Binder variants against a DUF5666 domain-containing protein

A phenylalanine carried on a loop was the most distinctive residue of this site on the DUF5666 domain-containing protein. The site also included a short strand, a helix with hydrophobic side chains, and several positively charged loop residues. All structures and outcomes here were computed, and none was checked by experiment.

Target sequence: MKAGNFNTIFCAWLASLSLGQAATQLPLTIETLAGKAEAVVHGKVKGMTCKRDATGRIFTEVQLKLTETLKGKPSGEVFRLIHGGGILGGKRSRSVADPKFKIGEEVVVFVVFNSRGEAIPVGMNQGRFEVFRPVASGEAMVRNPFHGLAKRNDGRAVFKRALGQAQPLTLSELKRRIRRAAK

Starting sequence of the 71-residue minibinder: MTKKEIAELVKESAKKAGKEYAKNKGLSEKEYEISVKEVVDDGDGSYIVVLEVERKKTKEKKYLPVIVQLD

Structure prediction before any mutation:
Amino acid sequence: MKAGNFNTIFCAWLASLSLGQAATQLPLTIETLAGKAEAVVHGKVKGMTCKRDATGRIFTEVQLKLTETLKGKPSGEVFRLIHGGGILGGKRSRSVADPKFKIGEEVVVFVVFNSRGEAIPVGMNQGRFEVFRPVASGEAMVRNPFHGLAKRNDGRAVFKRALGQAQPLTLSELKRRIRRAAK
Amino acid sequence: MTKKEIAELVKESAKKAGKEYAKNKGLSEKEYEISVKEVVDDGDGSYIVVLEVERKKTKEKKYLPVIVQLD
Repeated sequence: MKAGNFNTIFCAWLASLSLGQAATQLPLTIETLAGKAEAVVHGKVKGMTCKRDATGRIFTEVQLKLTETLKGKPSGEVFRLIHGGGILGGKRSRSVADPKFKIGEEVVVFVVFNSRGEAIPVGMNQGRFEVFRPVASGEAMVRNPFHGLAKRNDGRAVFKRALGQAQPLTLSELKRRIRRAAK
Repeated sequence: MTKKEIAELVKESAKKAGKEYAKNKGLSEKEYEISVKEVVDDGDGSYIVVLEVERKKTKEKKYLPVIVQLD
């Protein structure tokens, strides 16, 4: 019966599964992502810097030019977030399911703030939606690993059906769901 | 690891995640069968696995995507 905590169970369960095996992720709903996030922002990737923390671990800082804050307090021109992994001095480091950003990409990102005030994506790569604009429609669309149109060719029709959420998802609909779920 | 060993690790890791998902929804292992429907190499050590979960009593099939990340 305690099904109402599925989202919390999935997050904790994913962390548990990293021990002794490959890391795995199950789908988080947009509502779960929005509920867990302390801030949700829409912006464009302007810069990326790979760094080391005090313990020598490699991480990446991403700078976004903000278009809009959908949840929370972020304001101003630039928003910074961090995630594990990156390439520094020829050495590559990966954390489980690192989000992948490229300079020039338009994104919607769901974040929490750590004790140092640094923004970290919720749900790893699920907390990043790519925004794209098909020429024919003109309408902005979004996708992450489990929502929106699949990134790869449509020879994966079974895959799209299996996701149940591999339908087109507009930026407007994503924003509406975020705002409805936001506190 | 060989390509075959990677494929098996990916499939078994995904199936284990699917079984935990079913357990958290209150299903016993006697109530369903899990099989791998498709594996998609997403690059950089990341795989998307589509699991088919079939309820034994009703033969109802549902699909569960799982992302598997190898180091």

In the starting model, the binder's third strand paired with the target's strand, with backbone hydrogen bonds from binder Ile67 and Gln69 to target Gln25 and Ala23. Each variant was made from, and compared with, the best binder up to that point, called the parent sequence.

The variant p.Glu38Gln/p.Val66Arg came out far behind in the prediction. Binder Glu38, in the first strand, had only grazed target Val158, while Val66, in the third, had rested against target Thr24. The variant could not be placed reliably on the target. A long, charged arginine may have disturbed the strand pairing, but the two effects were not separated.

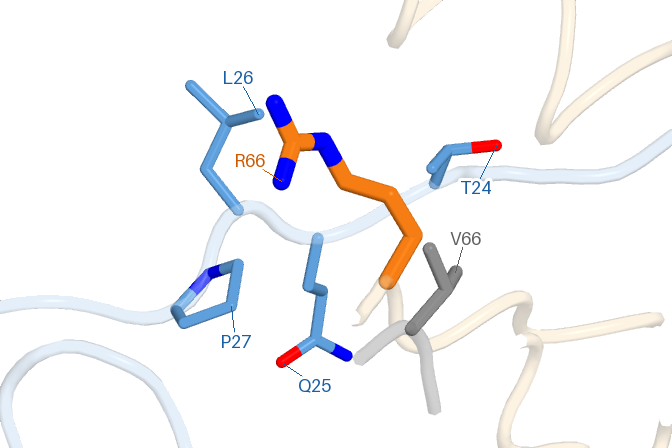
Binder p.Val66Arg near target Thr24, Gln25, Leu26 and Pro27, with the old side chain gray, the new one orange and target residues blue. In every panel, a dashed line is a polar contact in that particular model; the text counts only contacts that most of the models share.

The mutation p.Asp42Asn was predicted to weaken binding. Asp42, in the binder's first strand, had a hydrogen bond to target Arg152 involving the backbone, and with asparagine the binding position became uncertain. Asparagine has nearly the same shape but is neutral, which suggested that negative charge mattered near this arginine.

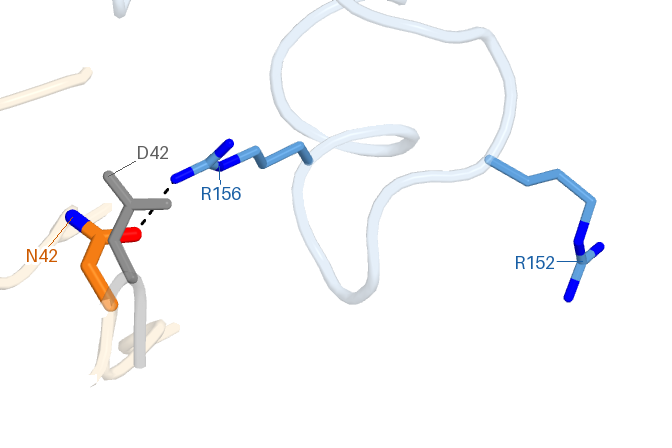
Binder p.Asp42Asn with target Arg152 and Arg156.

With p.Lys25Glu, the modelled interface was essentially unchanged, and the parent sequence was kept. Neither side chain made a lasting target contact from this position in the binder's helix, probably explaining why a charge reversal was tolerated.

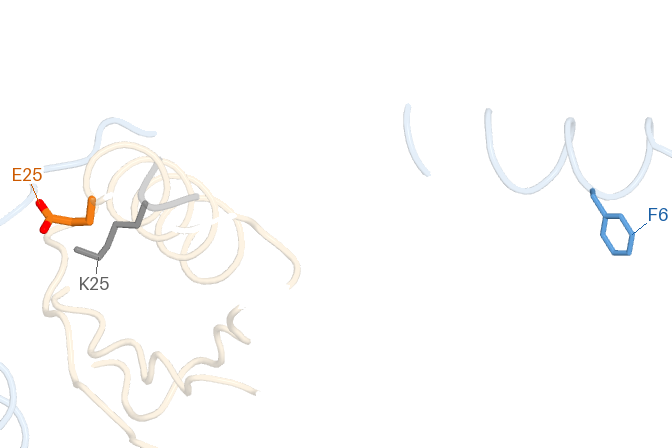
Binder p.Lys25Glu with target Phe6.

The modelled interface deteriorated with p.Asp42Tyr. The parent's hydrogen bond to target Arg152 gave way to a complex with no dependable arrangement. Tyrosine and asparagine differ greatly in size, so their shared lack of charge seemed a likelier cause than bulk.

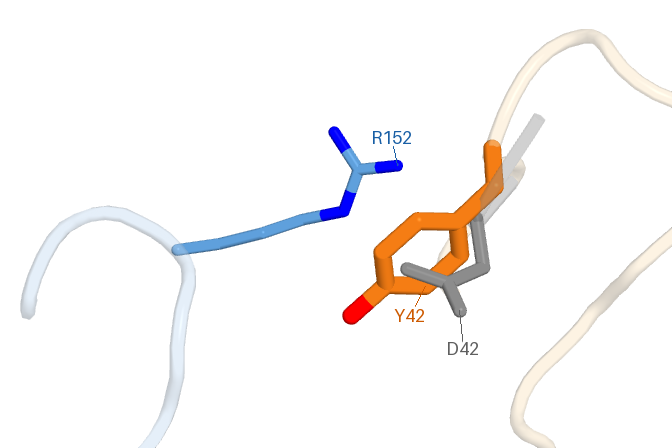
Binder p.Asp42Tyr, overlaid on the parent's pose, with target Arg152.

The mutation p.Asp44Val was predicted to weaken binding greatly. From a binder loop, Asp44 had formed a salt bridge with target Arg94, and the variant had no well-defined placement. Valine cannot pair with a positive charge, so the loop probably lost an electrostatic anchor.

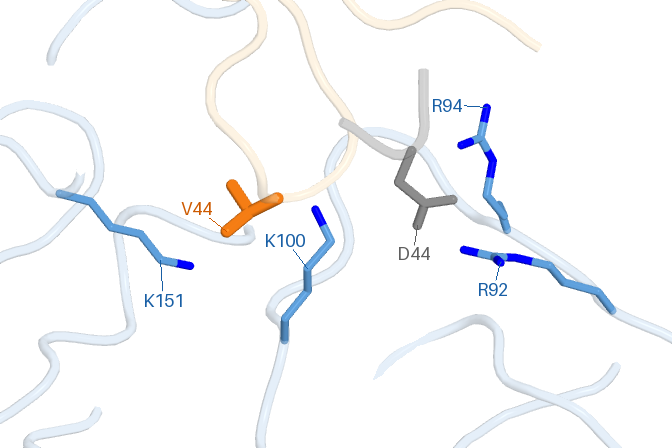
Binder p.Asp44Val, overlaid on the parent's pose, with target Arg92, Arg94, Lys100 and Lys151.

The pair p.Ser13Asp/p.Asp71Tyr came out behind in the prediction. Ser13, in the binder's helix, had brushed target Ala22 and Thr24, and the binder's terminal Asp71 had brushed target Arg94. The variant's position was unresolved, and such faint contacts did not explain the loss or identify the mutation responsible.

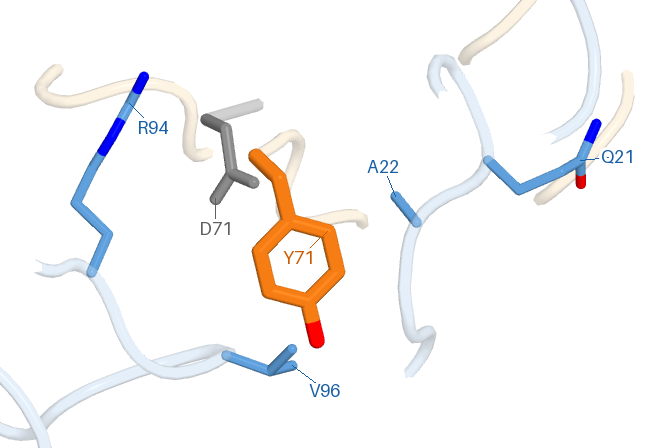
Binder p.Asp71Tyr with target Gln21, Ala22, Arg94 and Val96.

The variant p.Glu20Trp/p.Tyr63Ser finished about level in the prediction and was not retained. In the binder's helix, Glu20 had no steady partner, whereas Trp20 lay against target Trp13 and Leu26. In the third strand, Ser63 gave up the tyrosine's contact with target Ala162. A gain may have offset a loss, or neither may have mattered much.

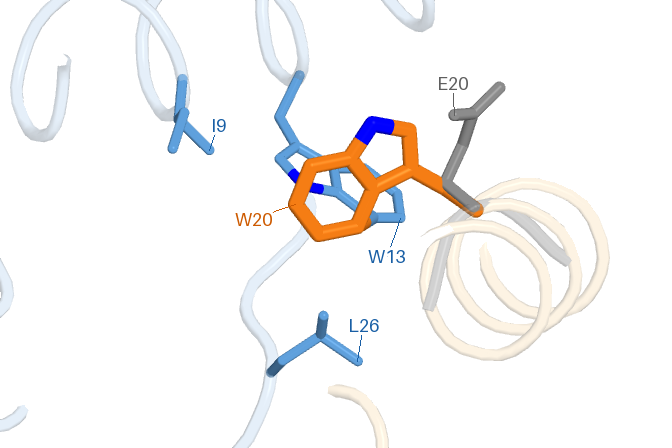
Binder p.Glu20Trp with target Ile9, Trp13 and Leu26, the parent overlaid on the variant's pose.

With p.Asp44Trp, the modelled interface deteriorated. The acid that had paired with target Arg94 was gone, and no convincing complex emerged. Neither a small hydrophobic residue nor a large aromatic one had substituted for aspartate, pointing again to charge.

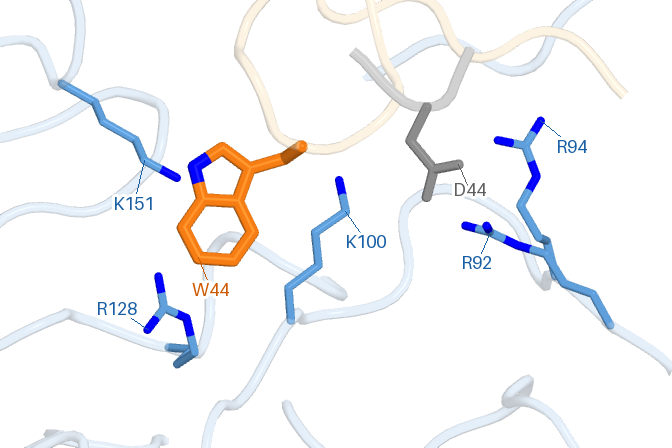
Binder p.Asp44Trp, overlaid on the parent's pose, with target Arg92, Arg94, Lys100, Arg128 and Lys151.

The mutation p.Gln69Thr was predicted to strengthen binding and entered the parent sequence. This third-strand position kept its backbone hydrogen bond with target Ala23 and gained packing against target Val96, although binder Tyr63 lost its contact with target Ala162. Threonine favors strands and offers a methyl group close to the backbone, either of which could have helped beside a valine.

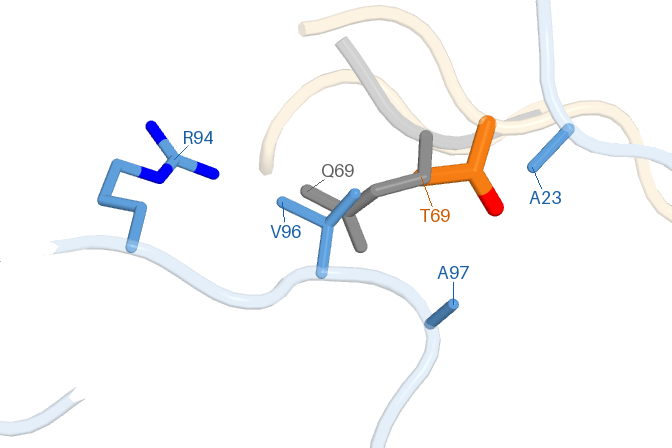
Binder p.Gln69Thr with target Ala23, Arg94, Val96 and Ala97.

The modelled interface improved with p.Ile48Met, which was also carried forward. In the binder's second strand, Ile48 had touched target Gly155, Arg156 and Phe159. Met48 instead met target Phe146 and Phe159, while binder Tyr63 picked up target Arg161. The flexible, unbranched methionine apparently reached both aromatic rings more easily than isoleucine could.

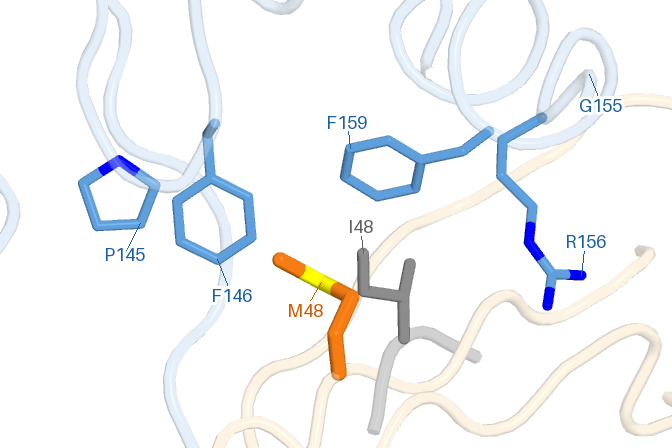
Binder p.Ile48Met with target Pro145, Phe146, Gly155, Arg156 and Phe159.

For p.Gly45Glu/p.Val66Gln, the prediction was much weaker binding. Gly45, in a binder loop, had no regular target contact, and binder Val66 had lightly touched target Thr24, Gln25, Leu26 and Phe146. The variant lacked a reliable placement. As with arginine earlier, a long polar residue may have suited position 66 poorly, though losing glycine could also have strained the loop.

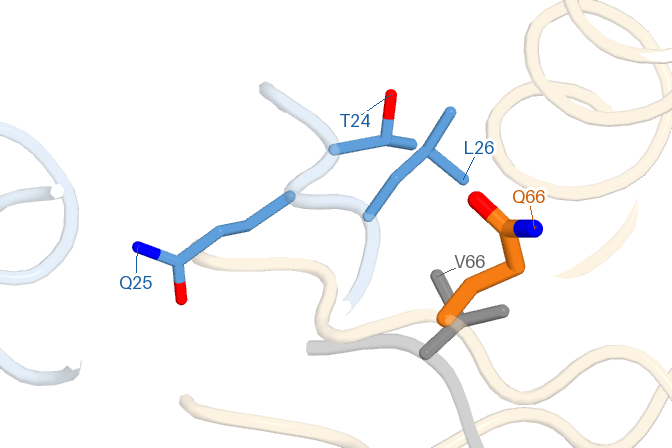
Binder p.Val66Gln with target Thr24, Gln25 and Leu26.

The variant p.Asp44Gln fell far behind in the prediction. In this parent sequence, binder Asp44 had a salt bridge with target Lys100 and a backbone hydrogen bond to target Arg94. Glutamine left the complex ill defined despite its ability to form hydrogen bonds, suggesting that polarity without charge was insufficient.

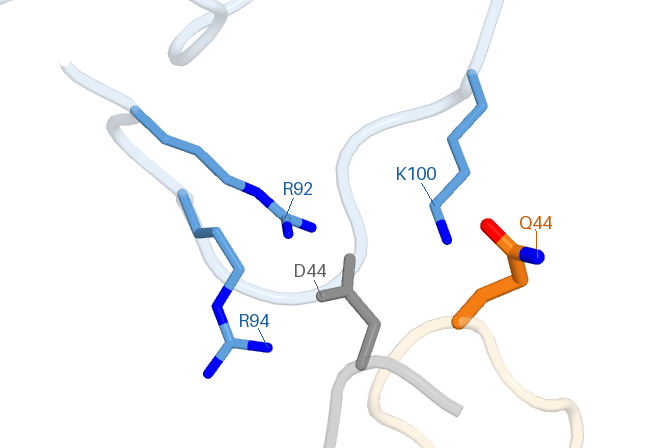
Binder p.Asp44Gln, overlaid on the parent's pose, with target Arg92, Arg94 and Lys100.

With p.Ile67Thr/p.Asp71Pro, the modelled interface deteriorated sharply. Binder Ile67 had paired with target Gln25 and packed against target Pro145 and Phe146, while binder Asp71 had only skimmed target Gln21 and Val96. No trustworthy arrangement remained. A smaller, more polar threonine plausibly covered the hydrophobic patch less well, but the terminal proline may have contributed.

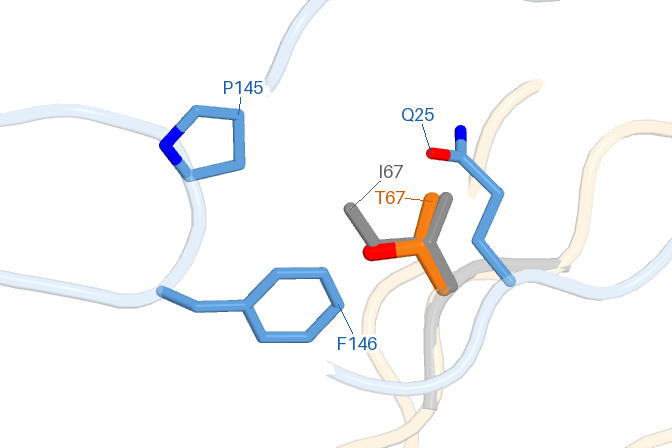
Binder p.Ile67Thr, overlaid on the parent's pose, with target Gln25, Pro145 and Phe146.

The mutation p.Leu64Tyr was predicted to weaken binding severely. Leu64, in the binder's third strand, had nestled against target Leu26 and Pro27, whereas the variant could not be positioned with confidence. A rigid ring with a hydroxyl group was perhaps too large or too polar for this aliphatic contact.

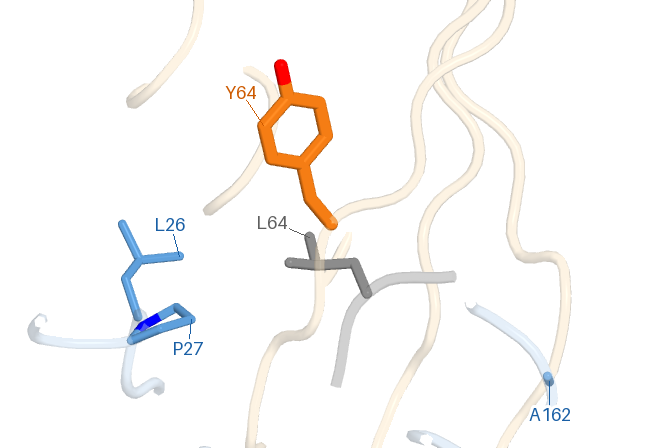
Binder p.Leu64Tyr with target Leu26, Pro27 and Ala162.

The variant p.Ile67Trp came out far behind in the prediction. Tryptophan preserved the backbone bond with target Gln25 and the contact with Phe146, and added packing against target Gln25, Val96, Ala97 and Asn125. However, it lost target Pro145, and binder Tyr63 lost target Arg161. The bulky ring may have fitted poorly even while touching more of the surface.

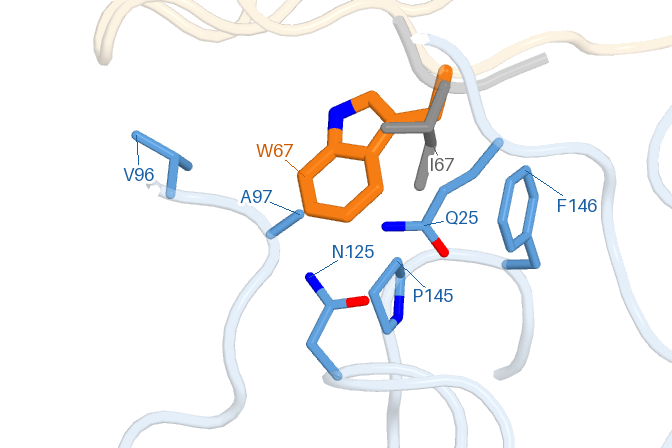
Binder p.Ile67Trp with target Gln25, Val96, Ala97, Asn125, Pro145 and Phe146.

The combination p.Met48Tyr/p.Ile67Met made the modelled interface deteriorate greatly. Binder Met67 reproduced the isoleucine's contacts, while Tyr48 kept target Phe146 but exchanged target Phe159 for Lys160. Elsewhere, binder Val40 gained target Arg156, binder Tyr63 moved from target Arg161 to Leu163, and binder Leu64 lost target Pro27. These shifts suggested that tyrosine disturbed packing against the target's helix, although it was not tested alone.

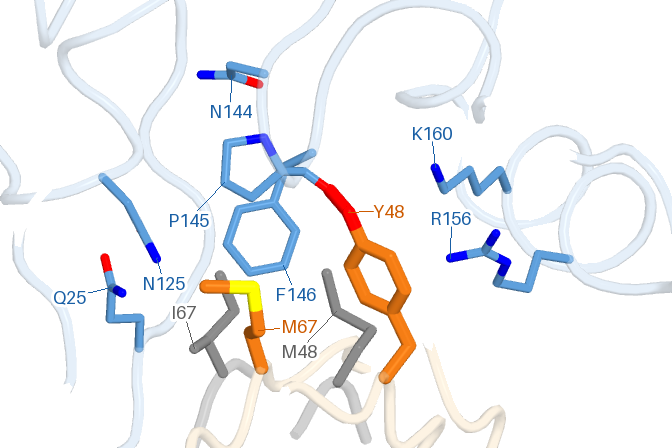
Binder p.Met48Tyr/p.Ile67Met with target Gln25, Asn125, Pro145, Phe146, Arg156 and Lys160.

The pair p.Ser46Val/p.Ile67Met came out ahead in the prediction and became the parent sequence. In the binder's second strand, Ser46 had no steady contact, and Val46 just reached target Val96. Binder Met67 kept the isoleucine's contacts and added packing against target Gln25 and Asn125. Binder Leu9 gained target Ala22, binder Thr69 gained target Ala97, and binder Asp71 formed a backbone hydrogen bond to target Arg94, while binder Leu64 lost target Pro27. Valine may have steadied the sheet while methionine adapted to the surface, but neither could be credited alone.

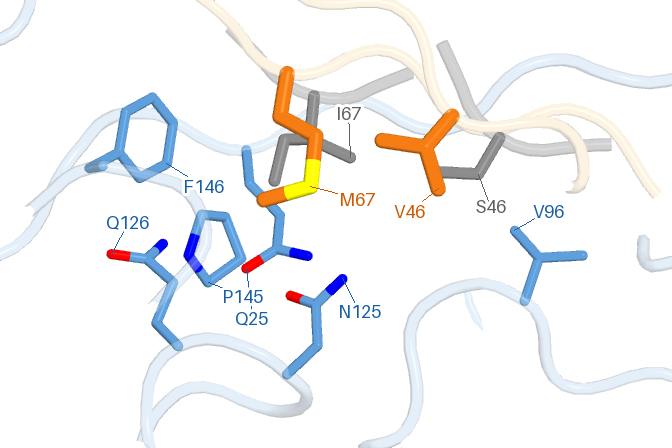
Binder p.Ser46Val/p.Ile67Met with target Gln25, Val96, Asn125, Gln126, Pro145 and Phe146.

The mutation p.Asp42Glu left predicted binding about the same and was not adopted. Binder Asp42 no longer had a persistent target contact in this parent sequence, and glutamate made none either. The result fitted a general preference for negative charge, though the position may simply have become less important.

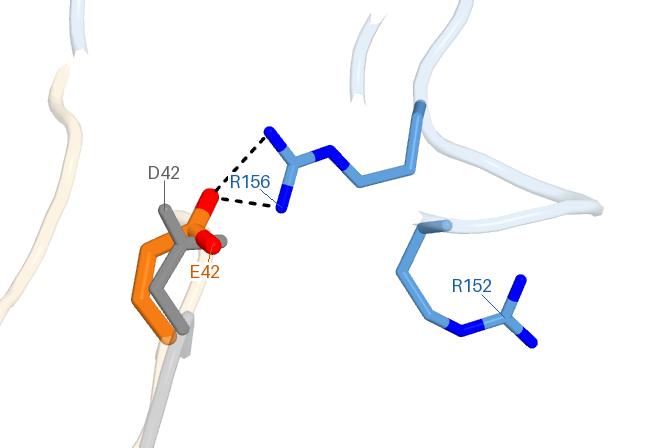
Binder p.Asp42Glu with target Arg152 and Arg156.

The best design overall carried p.Ser46Val/p.Ile48Met/p.Ile67Met/p.Gln69Thr. It came out far ahead of the start in the prediction, and its interface was modelled with confidence.

Final sequence: MTKKEIAELVKESAKKAGKEYAKNKGLSEKEYEISVKEVVDDGDGVYMVVLEVERKKTKEKKYLPVMVTLD

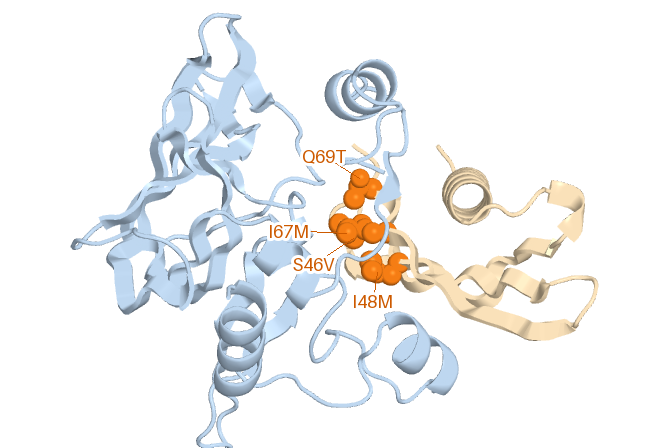
The whole final complex, with the target pale blue, the binder pale orange and side chains that differ from the start as orange spheres.

Taken together, the predictions favored a binder strand paired with target Ala23 and Gln25, backed by hydrophobic packing around target Phe146 and Phe159. On the binder, that meant threonine at 69 against target Val96 and Ala97, methionine at 48 across both phenylalanines, and isoleucine or methionine at 67 against target Pro145 and Phe146. Methionine at 67 was favored in company with valine at 46. Binder Leu64 and Val66 covered target Leu26 and Thr24, while binder Val50 and Pro65, never varied, packed against the target's helix.

The predictions also favored aspartate at binder position 44, facing target Arg94 and Lys100, and more tentatively an acidic residue at 42. Binder Glu38 added a salt bridge with target Arg156 in the final model. The changes to avoid, on this computed evidence, were neutral residues at 42 or 44, tyrosine at 64 and tryptophan at 67. Tyrosine at 48, long polar residues at 66 and threonine at 67 were also suspect, though each was seen only alongside another mutation.